Reading a nanobody interface on a YafQ family toxin, mutation by mutation

The target is a type II toxin-antitoxin system YafQ family toxin from Cupriavidus, and the sequence used may be one domain of it. Toxins of this family are ribonucleases that cut messenger RNA. The target chain is: MRMIEPTSQFRRDYKRELKGPYRLALQGQENELSAIIELLACDEALPARCRDHGLGGALRDCRDCHVRPDLLLIYRKPDAGTLQLIRLGSHSELGF

The site has three parts: the first strand with the residues leading into it (Met1 to Pro6), a helix carrying Phe10, Arg11 and Tyr14, and a second helical stretch from Leu33 to Cys42. The loop from Gly28 to Asn31 sits at one edge. It is a mixed surface, with greasy side chains such as Ile4, Phe10 and Ile37 close to charged ones such as Glu38 and Arg11.

The binder is a nanobody, numbered here straight along its chain rather than by an antibody scheme. The starting sequence is: QVQLQESGGGLVQAGGSLRLTCALSERPPNIIPMGWFRQPPGKEREFVASLFLLHGRTHYTDSVKGRFTISRDNAENTLYLQMNSLKTEDTAVYYCAARDYVRSSPDEDYAYWGQGTQVTVSS

Co-folded model of the target and the binder:
Amino acid sequence: MRMIEPTSQFRRDYKRELKGPYRLALQGQENELSAIIELLACDEALPARCRDHGLGGALRDCRDCHVRPDLLLIYRKPDAGTLQLIRLGSHSELGF
Amino acid sequence: QVQLQESGGGLVQAGGSLRLTCALSERPPNIIPMGWFRQPPGKEREFVASLFLLHGRTHYTDSVKGRFTISRDNAENTLYLQMNSLKTEDTAVYYCAARDYVRSSPDEDYAYWGQGTQVTVSS
Repeated sequence: MRMIEPTSQFRRDYKRELKGPYRLALQGQENELSAIIELLACDEALPARCRDHGLGGALRDCRDCHVRPDLLLIYRKPDAGTLQLIRLGSHSELGF
Repeated sequence: QVQLQESGGGLVQAGGSLRLTCALSERPPNIIPMGWFRQPPGKEREFVASLFLLHGRTHYTDSVKGRFTISRDNAENTLYLQMNSLKTEDTAVYYCAARDYVRSSPDEDYAYWGQGTQVTVSS
């Protein structure tokens, strides 16, 4: 099981998204974001709808998965015991 | 603020069983995971078990595997620790804890802690 480590930027992204159009994916005890993060921390497969995939370039150590079709979680697993939460936002918000 | 309250501790003979209960006053949306820790006399607090609330995945420290079971009631904000085949080395104050993946810093394992319940295993 991995330790979940939010970055400062992820925390800012999270606060922004709580006020945005996808806020319901972050709210409630069984919200979509928390469900995906739990699977990632346990190294379990994500549902196919999340379209989990690796990134290139400056983000080559990171992966992108879809909490909603236009709500992306950018994360990395830098070692066997860590899950880092890097970014949360729409394609437009994250510059994709 | 989330408050955690442990109960179910006490004095038990070696080989016996106890069931600890942790009641949460509320559960924020970002709690992953919840767990049990213990502080033996004169030692630092140590990890015992954790539960990932949405998918039910569990993790145990090696010394308790096969003897302890962490669980929760899906309808209640309640976490349990079933402790079987207790040994004198299990004597400790047991703490319930919860990690918040938005608010916990990388240097803190868990953001919320109960006040603890004493478990004493006599030979």

All the structures and binding outcomes below were computed by prediction; none was measured at the bench.

Trial 1 combined three mutations: proline 33 to phenylalanine, histidine 55 to lysine and aspartate 109 to asparagine. Pro33 (CDR1) had no steady contact. His55 (CDR2) packed against target Ala35, Glu38 and Leu39, and hydrogen-bonded to Glu38 through both side chain and backbone. Asp109 (CDR3) only grazed Met3. Swapping in all three was predicted to leave a far weaker binder of the target, so the template stayed as it was. The model gave no reliable pose, so there are no new contacts to read, and the blame can't be assigned to any one change.

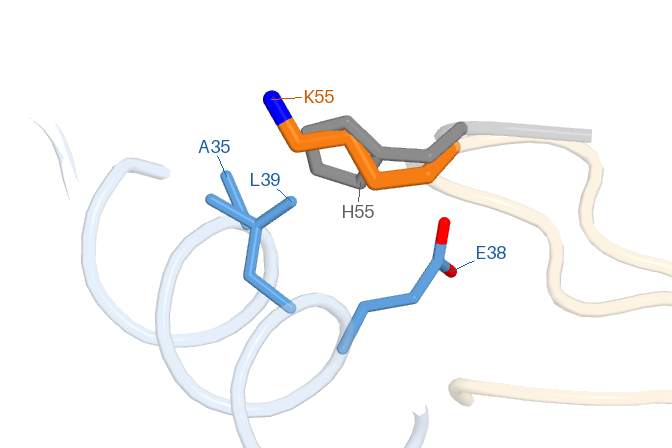
Close-up of histidine 55 to lysine laid onto the earlier design's pose, with the old side chain gray, the new one orange and target residues Ala35, Glu38 and Leu39 blue. Here and below, any dashes link polar atoms that lie close in one sampled model; only those that persist from model to model count as bonds in the text.

Trial 2 was arginine 57 to isoleucine, in CDR2. Arg57 packed on target Cys42 and Glu44 and made a salt bridge with Glu44. The variant behaved as an improved binder in the predictions and became the new template. Ile57 kept the Cys42 contact and gave up Glu44, while the binder's Phe47 and Ser50 now packed on Met1. A likely reason is that a greasy side chain suits the Cys42 side of the site better than a charged one.

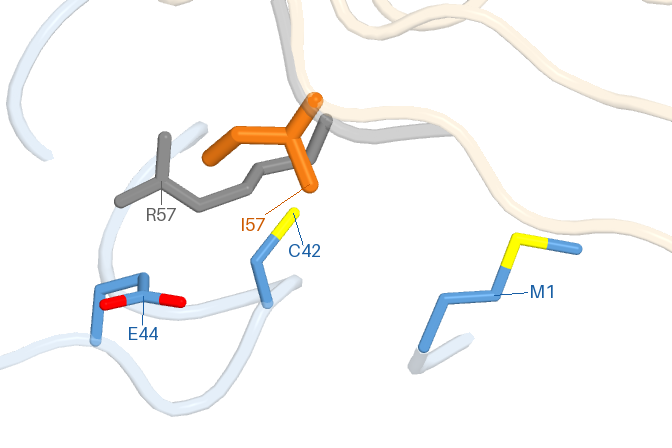
Close-up of arginine 57 to isoleucine, with target residues Met1, Cys42 and Glu44.

Trial 3 changed asparagine 30 to threonine (CDR1), leucine 54 to valine (CDR2) and valine 102 to leucine (CDR3). Asn30 hydrogen-bonded to target Tyr14. Leu54 packed on Glu30, Ser34 and Ala35, with a backbone hydrogen bond to Glu38. Val102 packed on Tyr14, with a backbone hydrogen bond to Arg11. The triple variant against the target was a predicted improvement on the running best, and all three mutations were carried forward. Thr30 packed on Tyr14 without the hydrogen bond, Val54 added packing on Glu38, and Leu102 reached Phe10 as well as Tyr14. Arg99 switched its hydrogen bond from the backbone of Ile4 to that of Arg2 and lost its packing on Met3, while Ser104 gained a bond to the backbone of Ile4. The larger Leu102 probably helped by covering more greasy surface, but the three changes weren't separated.

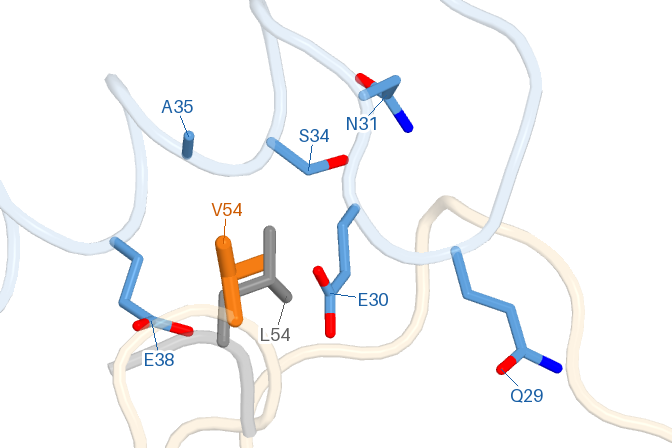
Close-up of leucine 54 to valine, with target residues Gln29, Glu30, Asn31, Ser34, Ala35 and Glu38.

Trial 4 was tyrosine 101 to arginine, in CDR3. Tyr101 packed on target Ile4, Ser34, Ile37 and Leu85 and hydrogen-bonded to Ser34. Modeling suggested that the binder lost a great deal of affinity for the target, and the template was kept. No dependable pose came back. The likely problem is a positive charge placed among mostly greasy neighbors.

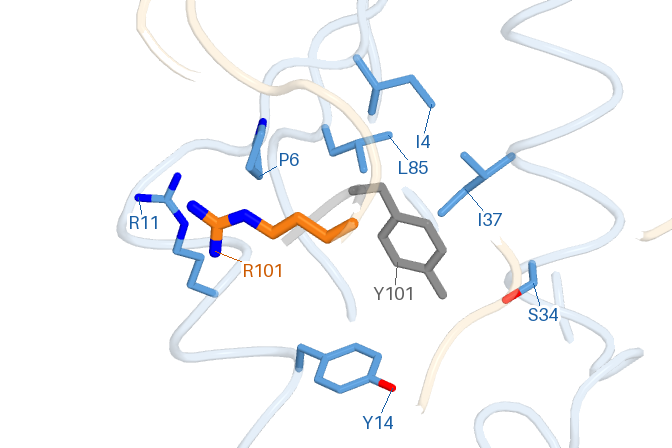
Close-up of tyrosine 101 to arginine laid onto the earlier design's pose, with target residues Ile4, Pro6, Arg11, Tyr14, Ser34, Ile37 and Leu85.

Trial 5 paired two CDR1 mutations, arginine 27 to threonine and proline 29 to arginine, with glycine 56 to arginine in CDR2. Arg27 packed on and hydrogen-bonded to target Gln29, Pro29 made a backbone hydrogen bond to Ser34, and Gly56 barely met Glu38. Swapping these in was predicted to leave a weaker binder, so the template stood. Thr27 lost Gln29, perhaps because it is much shorter. Arg29 kept the backbone bond and packed on Gln27, but Arg56 found no steady partner. Ser104 also lost its bond to the backbone of Ile4.

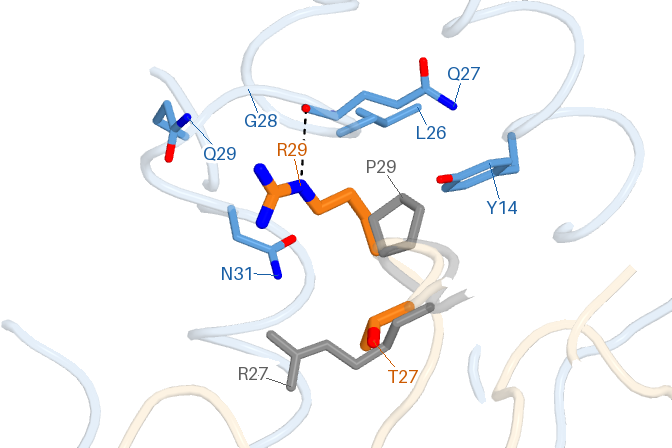
Close-up of proline 29 to arginine and arginine 27 to threonine, with target residues Tyr14, Leu26, Gln27, Gly28, Gln29 and Asn31.

Trial 6 combined proline 29 to serine, isoleucine 32 to proline and arginine 103 to leucine. Pro29 held its backbone bond to target Ser34, Ile32 (CDR1) packed on Ile37 and Glu38, and Arg103 (CDR3) only brushed Pro6 and Arg11. This variant behaved as a badly compromised binder in the predictions, and the template didn't change. The model couldn't settle on a pose. Proline is rigid and may have disturbed the loop at 32, but the other two changes can't be cleared.

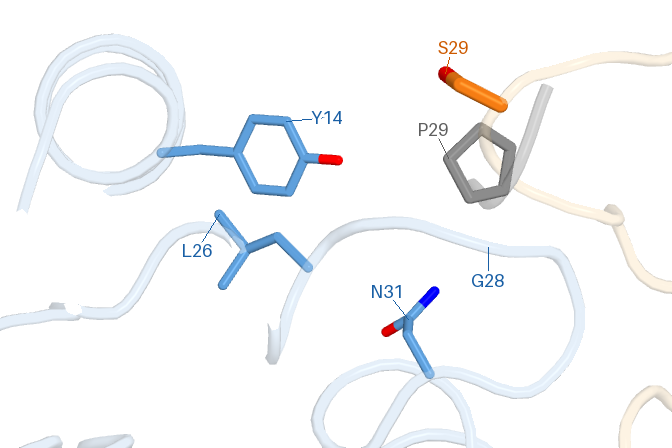
Close-up of proline 29 to serine laid onto the earlier design's pose, with target residues Tyr14, Leu26, Gly28 and Asn31.

Trial 7 combined proline 29 to histidine, isoleucine 32 to valine and aspartate 109 to valine. The old residues made the contacts already described: Ser34 for Pro29, Ile37 and Glu38 for Ile32, and a light touch on Met3 for Asp109. Against the target, this was a predicted regression from the running best, and it was dropped. Yet His29 gained packing on Gln27 and Gly28, a side-chain bond to the backbone of Gly28 and a backbone bond to Asn31, while keeping the one to Ser34. Val32 packed on Ser34 and Glu38, Val109 packed on Met3, and Tyr101 added Leu33. His55 stopped packing on Glu38. On balance, the contacts don't explain the drop.

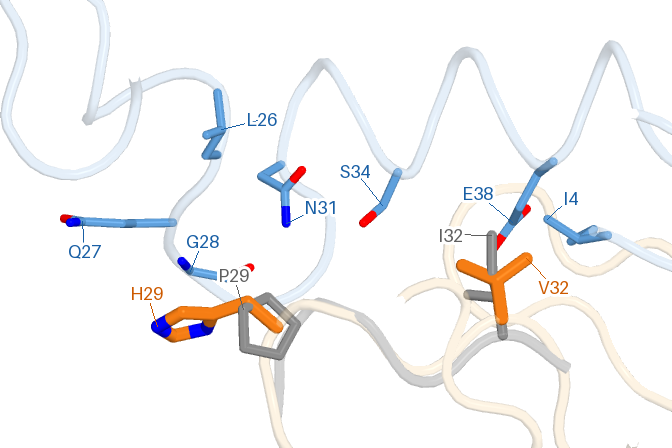
Close-up of proline 29 to histidine and isoleucine 32 to valine, with target residues Ile4, Leu26, Gln27, Gly28, Asn31, Ser34 and Glu38.

Trial 8 changed three CDR3 residues: tyrosine 101 to isoleucine, leucine 102 to tyrosine and proline 106 to serine. Tyr101 and Leu102 had their greasy contacts described above, and Pro106 packed on target Glu5. Modeling suggested that the binder roughly retained its affinity, so the template stayed. Ile101 packed only on Ile4. Tyr102 packed on Arg11 and Tyr14 but lost Phe10 and the backbone bond, and Ser106 just grazed Met3 and Glu5. Ile32 moved from Glu38 to Ile4, His55 lost its packing on Glu38, and Arg99 bonded to the backbone of Ile4 instead of Arg2. Keeping 101 and 102 uncharged and bulky may have limited the damage.

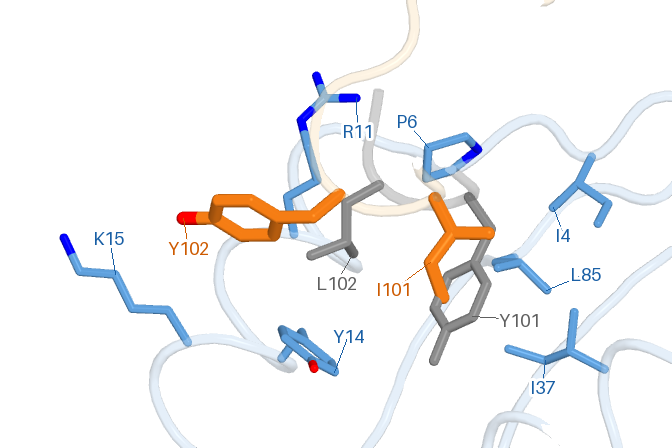
Close-up of tyrosine 101 to isoleucine and leucine 102 to tyrosine, with target residues Ile4, Pro6, Arg11, Tyr14, Lys15, Ile37 and Leu85.

Trial 9 combined isoleucine 32 to valine with two mutations in or beside CDR2, serine 50 to tyrosine and phenylalanine 52 to leucine. Ile32 packed on target Ile37 and Glu38, Ser50 on Met1, and Phe52 on Met1, Glu38, Ala41 and Cys42. Swapping these in was predicted to leave about as good a binder, and the template was kept. Val32 packed on Ile4 and Glu38. Tyr50 packed on Met1 and bonded to its backbone, while Leu52 lost Ala41 and Cys42. Elsewhere, Pro29 gained a backbone bond to Asn31, Pro33 packed on Met1 and Tyr101 on Phe10, but Phe47 and His59 left Met1 and His55 left Glu38. Gains and losses may simply have balanced.

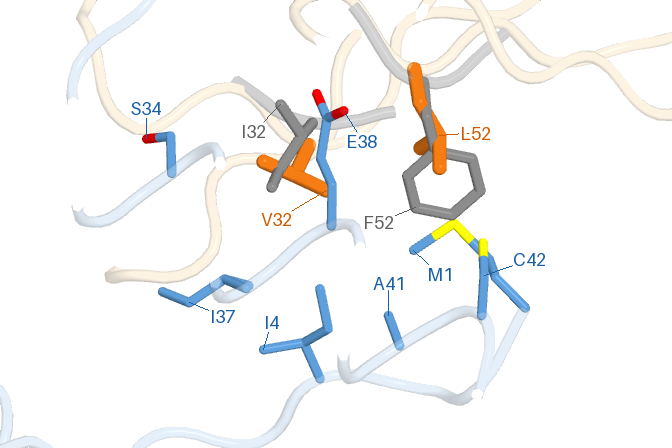
Close-up of phenylalanine 52 to leucine and isoleucine 32 to valine, with target residues Met1, Ile4, Ser34, Ile37, Glu38, Ala41 and Cys42.

Trial 10 was serine 104 to asparagine, in CDR3. Ser104 bonded through its side chain to the backbone of target Ile4 and through its own backbone to Arg11. The variant behaved as roughly equivalent to the running best in the predictions, so the template remained. Asn104 packed on Pro6 and lost both hydrogen bonds, which suggests they contributed little here, or that the new packing made up for them.

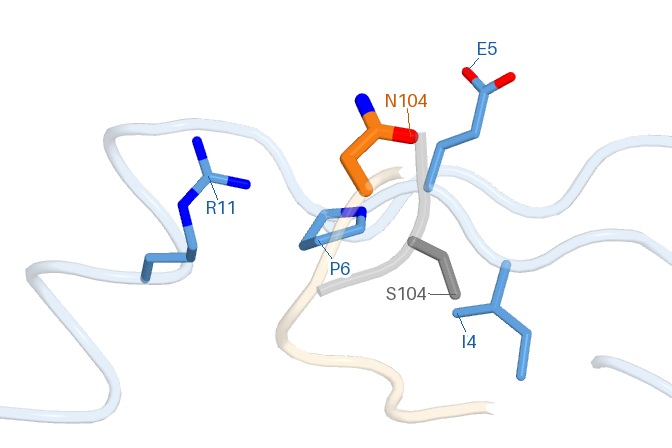
Close-up of serine 104 to asparagine, with target residues Ile4, Glu5, Pro6 and Arg11.

Trial 11 was proline 33 to phenylalanine alone. Pro33 had no steady contact in the template. Against the target, the prediction showed essentially no change from the running best, and the mutation wasn't kept. Phe33 did pack on Met1, but that one added contact seems to have been worth little by itself.

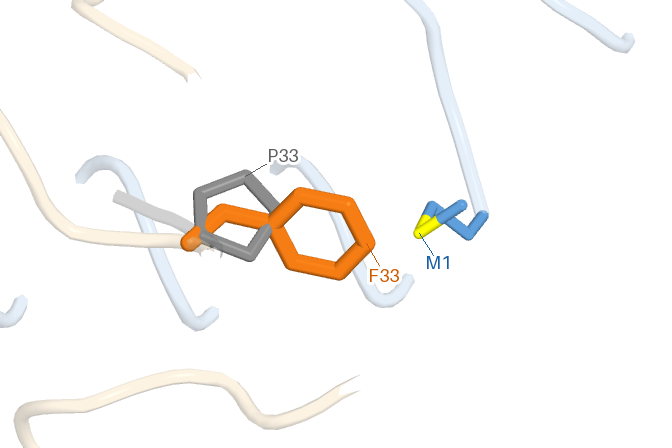
Close-up of proline 33 to phenylalanine, with target residue Met1.

Trial 12 put proline 33 to phenylalanine together with phenylalanine 52 to glycine and leucine 53 to threonine. Phe52 packed on target Met1, Glu38, Ala41 and Cys42, and Leu53 made a backbone bond to Glu38. Modeling suggested that the binder gained affinity for the target, and all three mutations joined the template. Phe33 took over all four of Phe52's contacts, while Gly52 and Thr53 did little more than graze the target. Gly56 and Ile57 gained backbone bonds to Glu38, and His55 moved its side-chain bond from Glu38 to the backbone of Ala35. Phe47 lost Met1, and Val54 lost its packing on Glu38. Since Phe33 alone had changed little on this same template, the gain appears to need at least one of the CDR2 changes, perhaps because removing the bulky Phe52 made room.

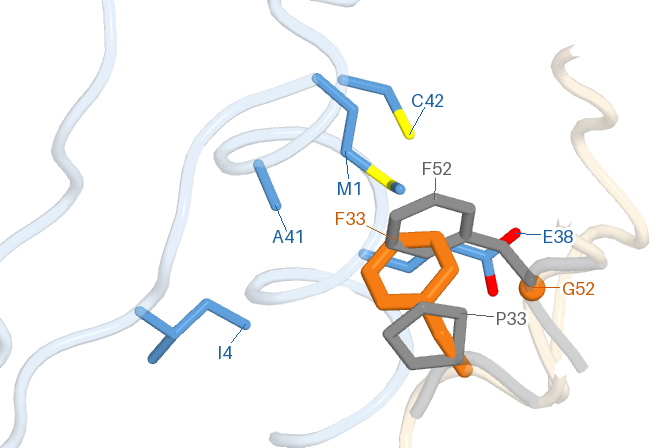
Close-up of proline 33 to phenylalanine and phenylalanine 52 to glycine, with target residues Met1, Ile4, Glu38, Ala41 and Cys42.

Trial 13 combined threonine 30 to lysine, threonine 53 to leucine and serine 104 to methionine. Thr30 packed on target Tyr14, Thr53 only grazed Gln29 and Glu38, and Ser104 held a backbone bond to Arg11. Swapping these in was predicted to leave a weaker binder, and the template stayed. Lys30 lost Tyr14, Leu53 regained the backbone bond to Glu38, and Met104 packed on Glu5 and Pro6 without the Arg11 bond. Arg27 now bonded to the backbone of Gln29 rather than its side chain, and Pro29 packed on Gly28. Ile32 lost its packing on Glu38 and Ile57 its backbone bond there. The lost Tyr14 packing may have contributed, but no single change was isolated.

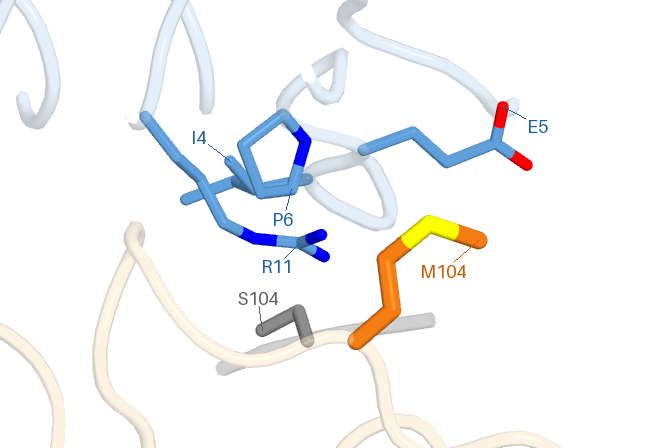
Close-up of serine 104 to methionine, with target residues Ile4, Glu5, Pro6 and Arg11.

Trial 14 combined valine 54 to serine, serine 105 to arginine and proline 106 to valine. Val54 packed on target Glu30, Ser34 and Ala35, with a backbone bond to Glu38. Ser105 grazed Met3 and Ile4, and Pro106 packed on Glu5. The variant behaved as about equal to the running best in the predictions, so nothing was carried forward. Ser54 kept the backbone bond and the Ala35 packing and added a side-chain bond to the backbone of Ala35. Arg105 still only grazed Met3, and Val106 packed on Met3 instead of Glu5. Pro29 gained Gln27 packing and a backbone bond to Asn31, Thr53 gained a backbone bond to Glu38, and Arg27 lost its bond to Gln29. At 54, the new polar contact may have offset the lost packing.

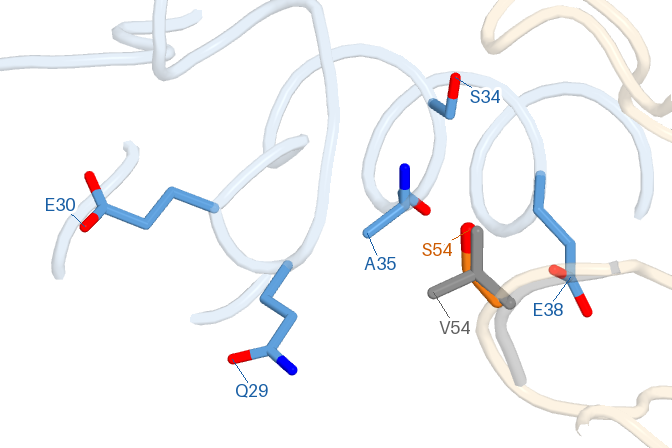
Close-up of valine 54 to serine, with target residues Gln29, Glu30, Ser34, Ala35 and Glu38.

Trial 15 was tyrosine 101 to proline. In this template Tyr101 packed on target Ile4, Phe10, Tyr14, Leu33, Ser34, Ile37 and Leu85. Against the target, the change was a predicted regression from the running best, and the template held. Pro101 touched only Ile4. Leu102 picked up Ile37, but Pro106 lost Glu5. The likely reason is the loss of a large aromatic side chain that had met seven residues.

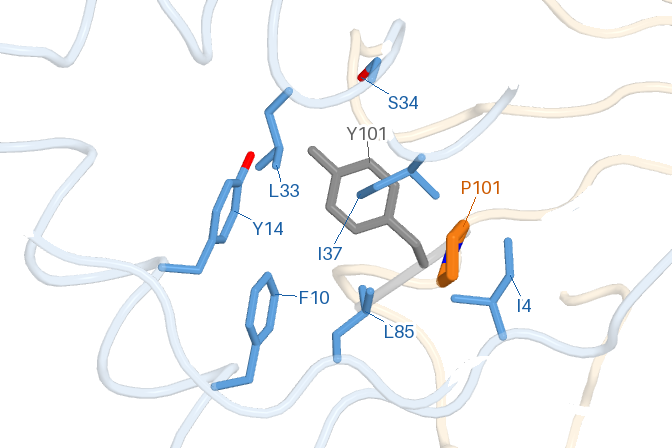
Close-up of tyrosine 101 to proline, with target residues Ile4, Phe10, Tyr14, Leu33, Ser34, Ile37 and Leu85.

Trial 16 combined arginine 27 to lysine, leucine 102 to valine and proline 106 to leucine. Arg27 hydrogen-bonded to target Gln29, Leu102 packed on Phe10, Arg11 and Tyr14 with a backbone bond to Arg11, and Pro106 packed on Glu5. Modeling suggested that the binder more or less retained its affinity, and the template was unchanged. Lys27 packed on Gln29 and bonded to it through its backbone, Val102 kept Tyr14 and the Arg11 bond, and Leu106 kept Glu5. Thr53 gained a backbone bond to Glu38, while Tyr101 lost Ile4 and Tyr14. The swaps preserved charge at 27 and greasiness at 102 and 106, which may be why little changed.

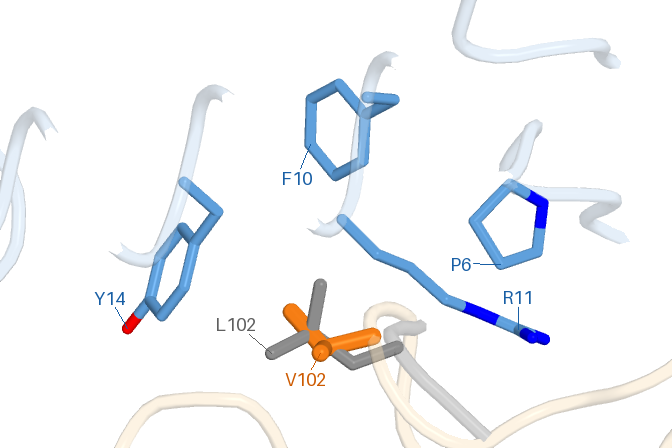
Close-up of leucine 102 to valine, with target residues Pro6, Phe10, Arg11 and Tyr14.

Trial 17 changed the same three positions differently: arginine 27 to tyrosine, leucine 102 to aspartate and proline 106 to histidine. The old contacts were those just given for the template. Swapping these in was predicted to leave a weaker binder of the target, so the template stayed. Tyr27 packed on Gln29 without the hydrogen bond, and His106 had no steady contact. Asp102 kept its backbone bond and Tyr14 packing and formed a salt bridge with Arg11, but lost Phe10. Thr53 gained a backbone bond to Glu38 and Asn77 a bond to Gln29, while Tyr101 lost Ile4, Phe10 and Tyr14. A charge next to Phe10 may cost more than the salt bridge returns, though the three changes came together.

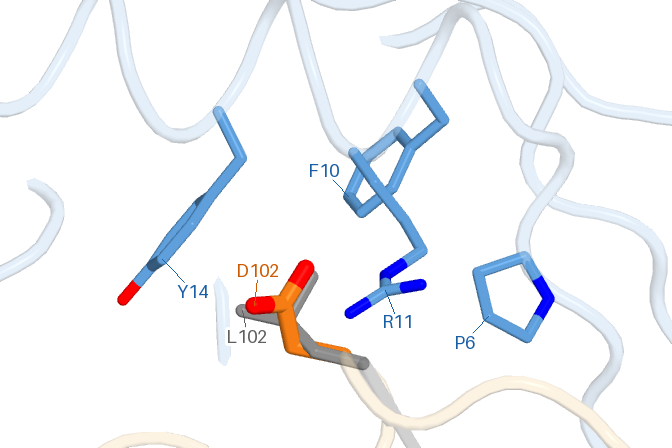
Close-up of leucine 102 to aspartate, with target residues Pro6, Phe10, Arg11 and Tyr14.

The best design overall was the template set in trial 12, predicted to bind far better than the start. It carries threonine 30, phenylalanine 33, glycine 52, threonine 53, valine 54, isoleucine 57 and leucine 102. Its sequence is: QVQLQESGGGLVQAGGSLRLTCALSERPPTIIFMGWFRQPPGKEREFVASLGTVHGITHYTDSVKGRFTISRDNAENTLYLQMNSLKTEDTAVYYCAARDYLRSSPDEDYAYWGQGTQVTVSS

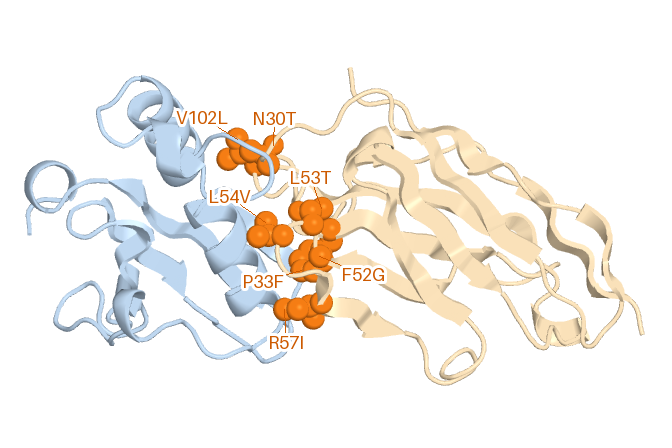
The whole final complex, with the target pale blue, the binder pale orange and the side chains that differ from the start shown as orange spheres.

So what does this target want from a binder, as far as the predictions go? They favor a large aromatic at 101, where tyrosine meets Ile4, Phe10, Ile37 and Leu85. Arginine there was predicted to be far worse and proline worse, each tested alone, while isoleucine got by alongside two other changes. Next to it, 102 favors an uncharged side chain against Phe10 and Tyr14: leucine, valine and tyrosine all appeared in variants that held up, while aspartate appeared only in a weaker one.

Around Met1, Ala41 and Cys42, they favor one well-placed aromatic, phenylalanine 33, with small residues at 52 and 53, and a greasy residue at 57 rather than arginine. Position 32 looks best as isoleucine. Valine gave mixed results in combinations, and proline appeared only in a variant that failed badly.

Glu38 is met largely by backbone bonds from CDR2, so adding positive charge there isn't an obvious gain: lysine 55 and arginine 56 both came in losing combinations. At the Gln29 edge, arginine or lysine at 27 held up, while threonine and tyrosine came with losses. Every replacement of proline 29 also came in a losing set, so it's safest left alone. Positions 54, 104 and 106 look more forgiving, though methionine 104 and histidine 106 each came in a weaker set. Above all, avoid putting a charge into the greasy patch under 101 and 102, and be cautious with any lesson here that rests on mutations made together.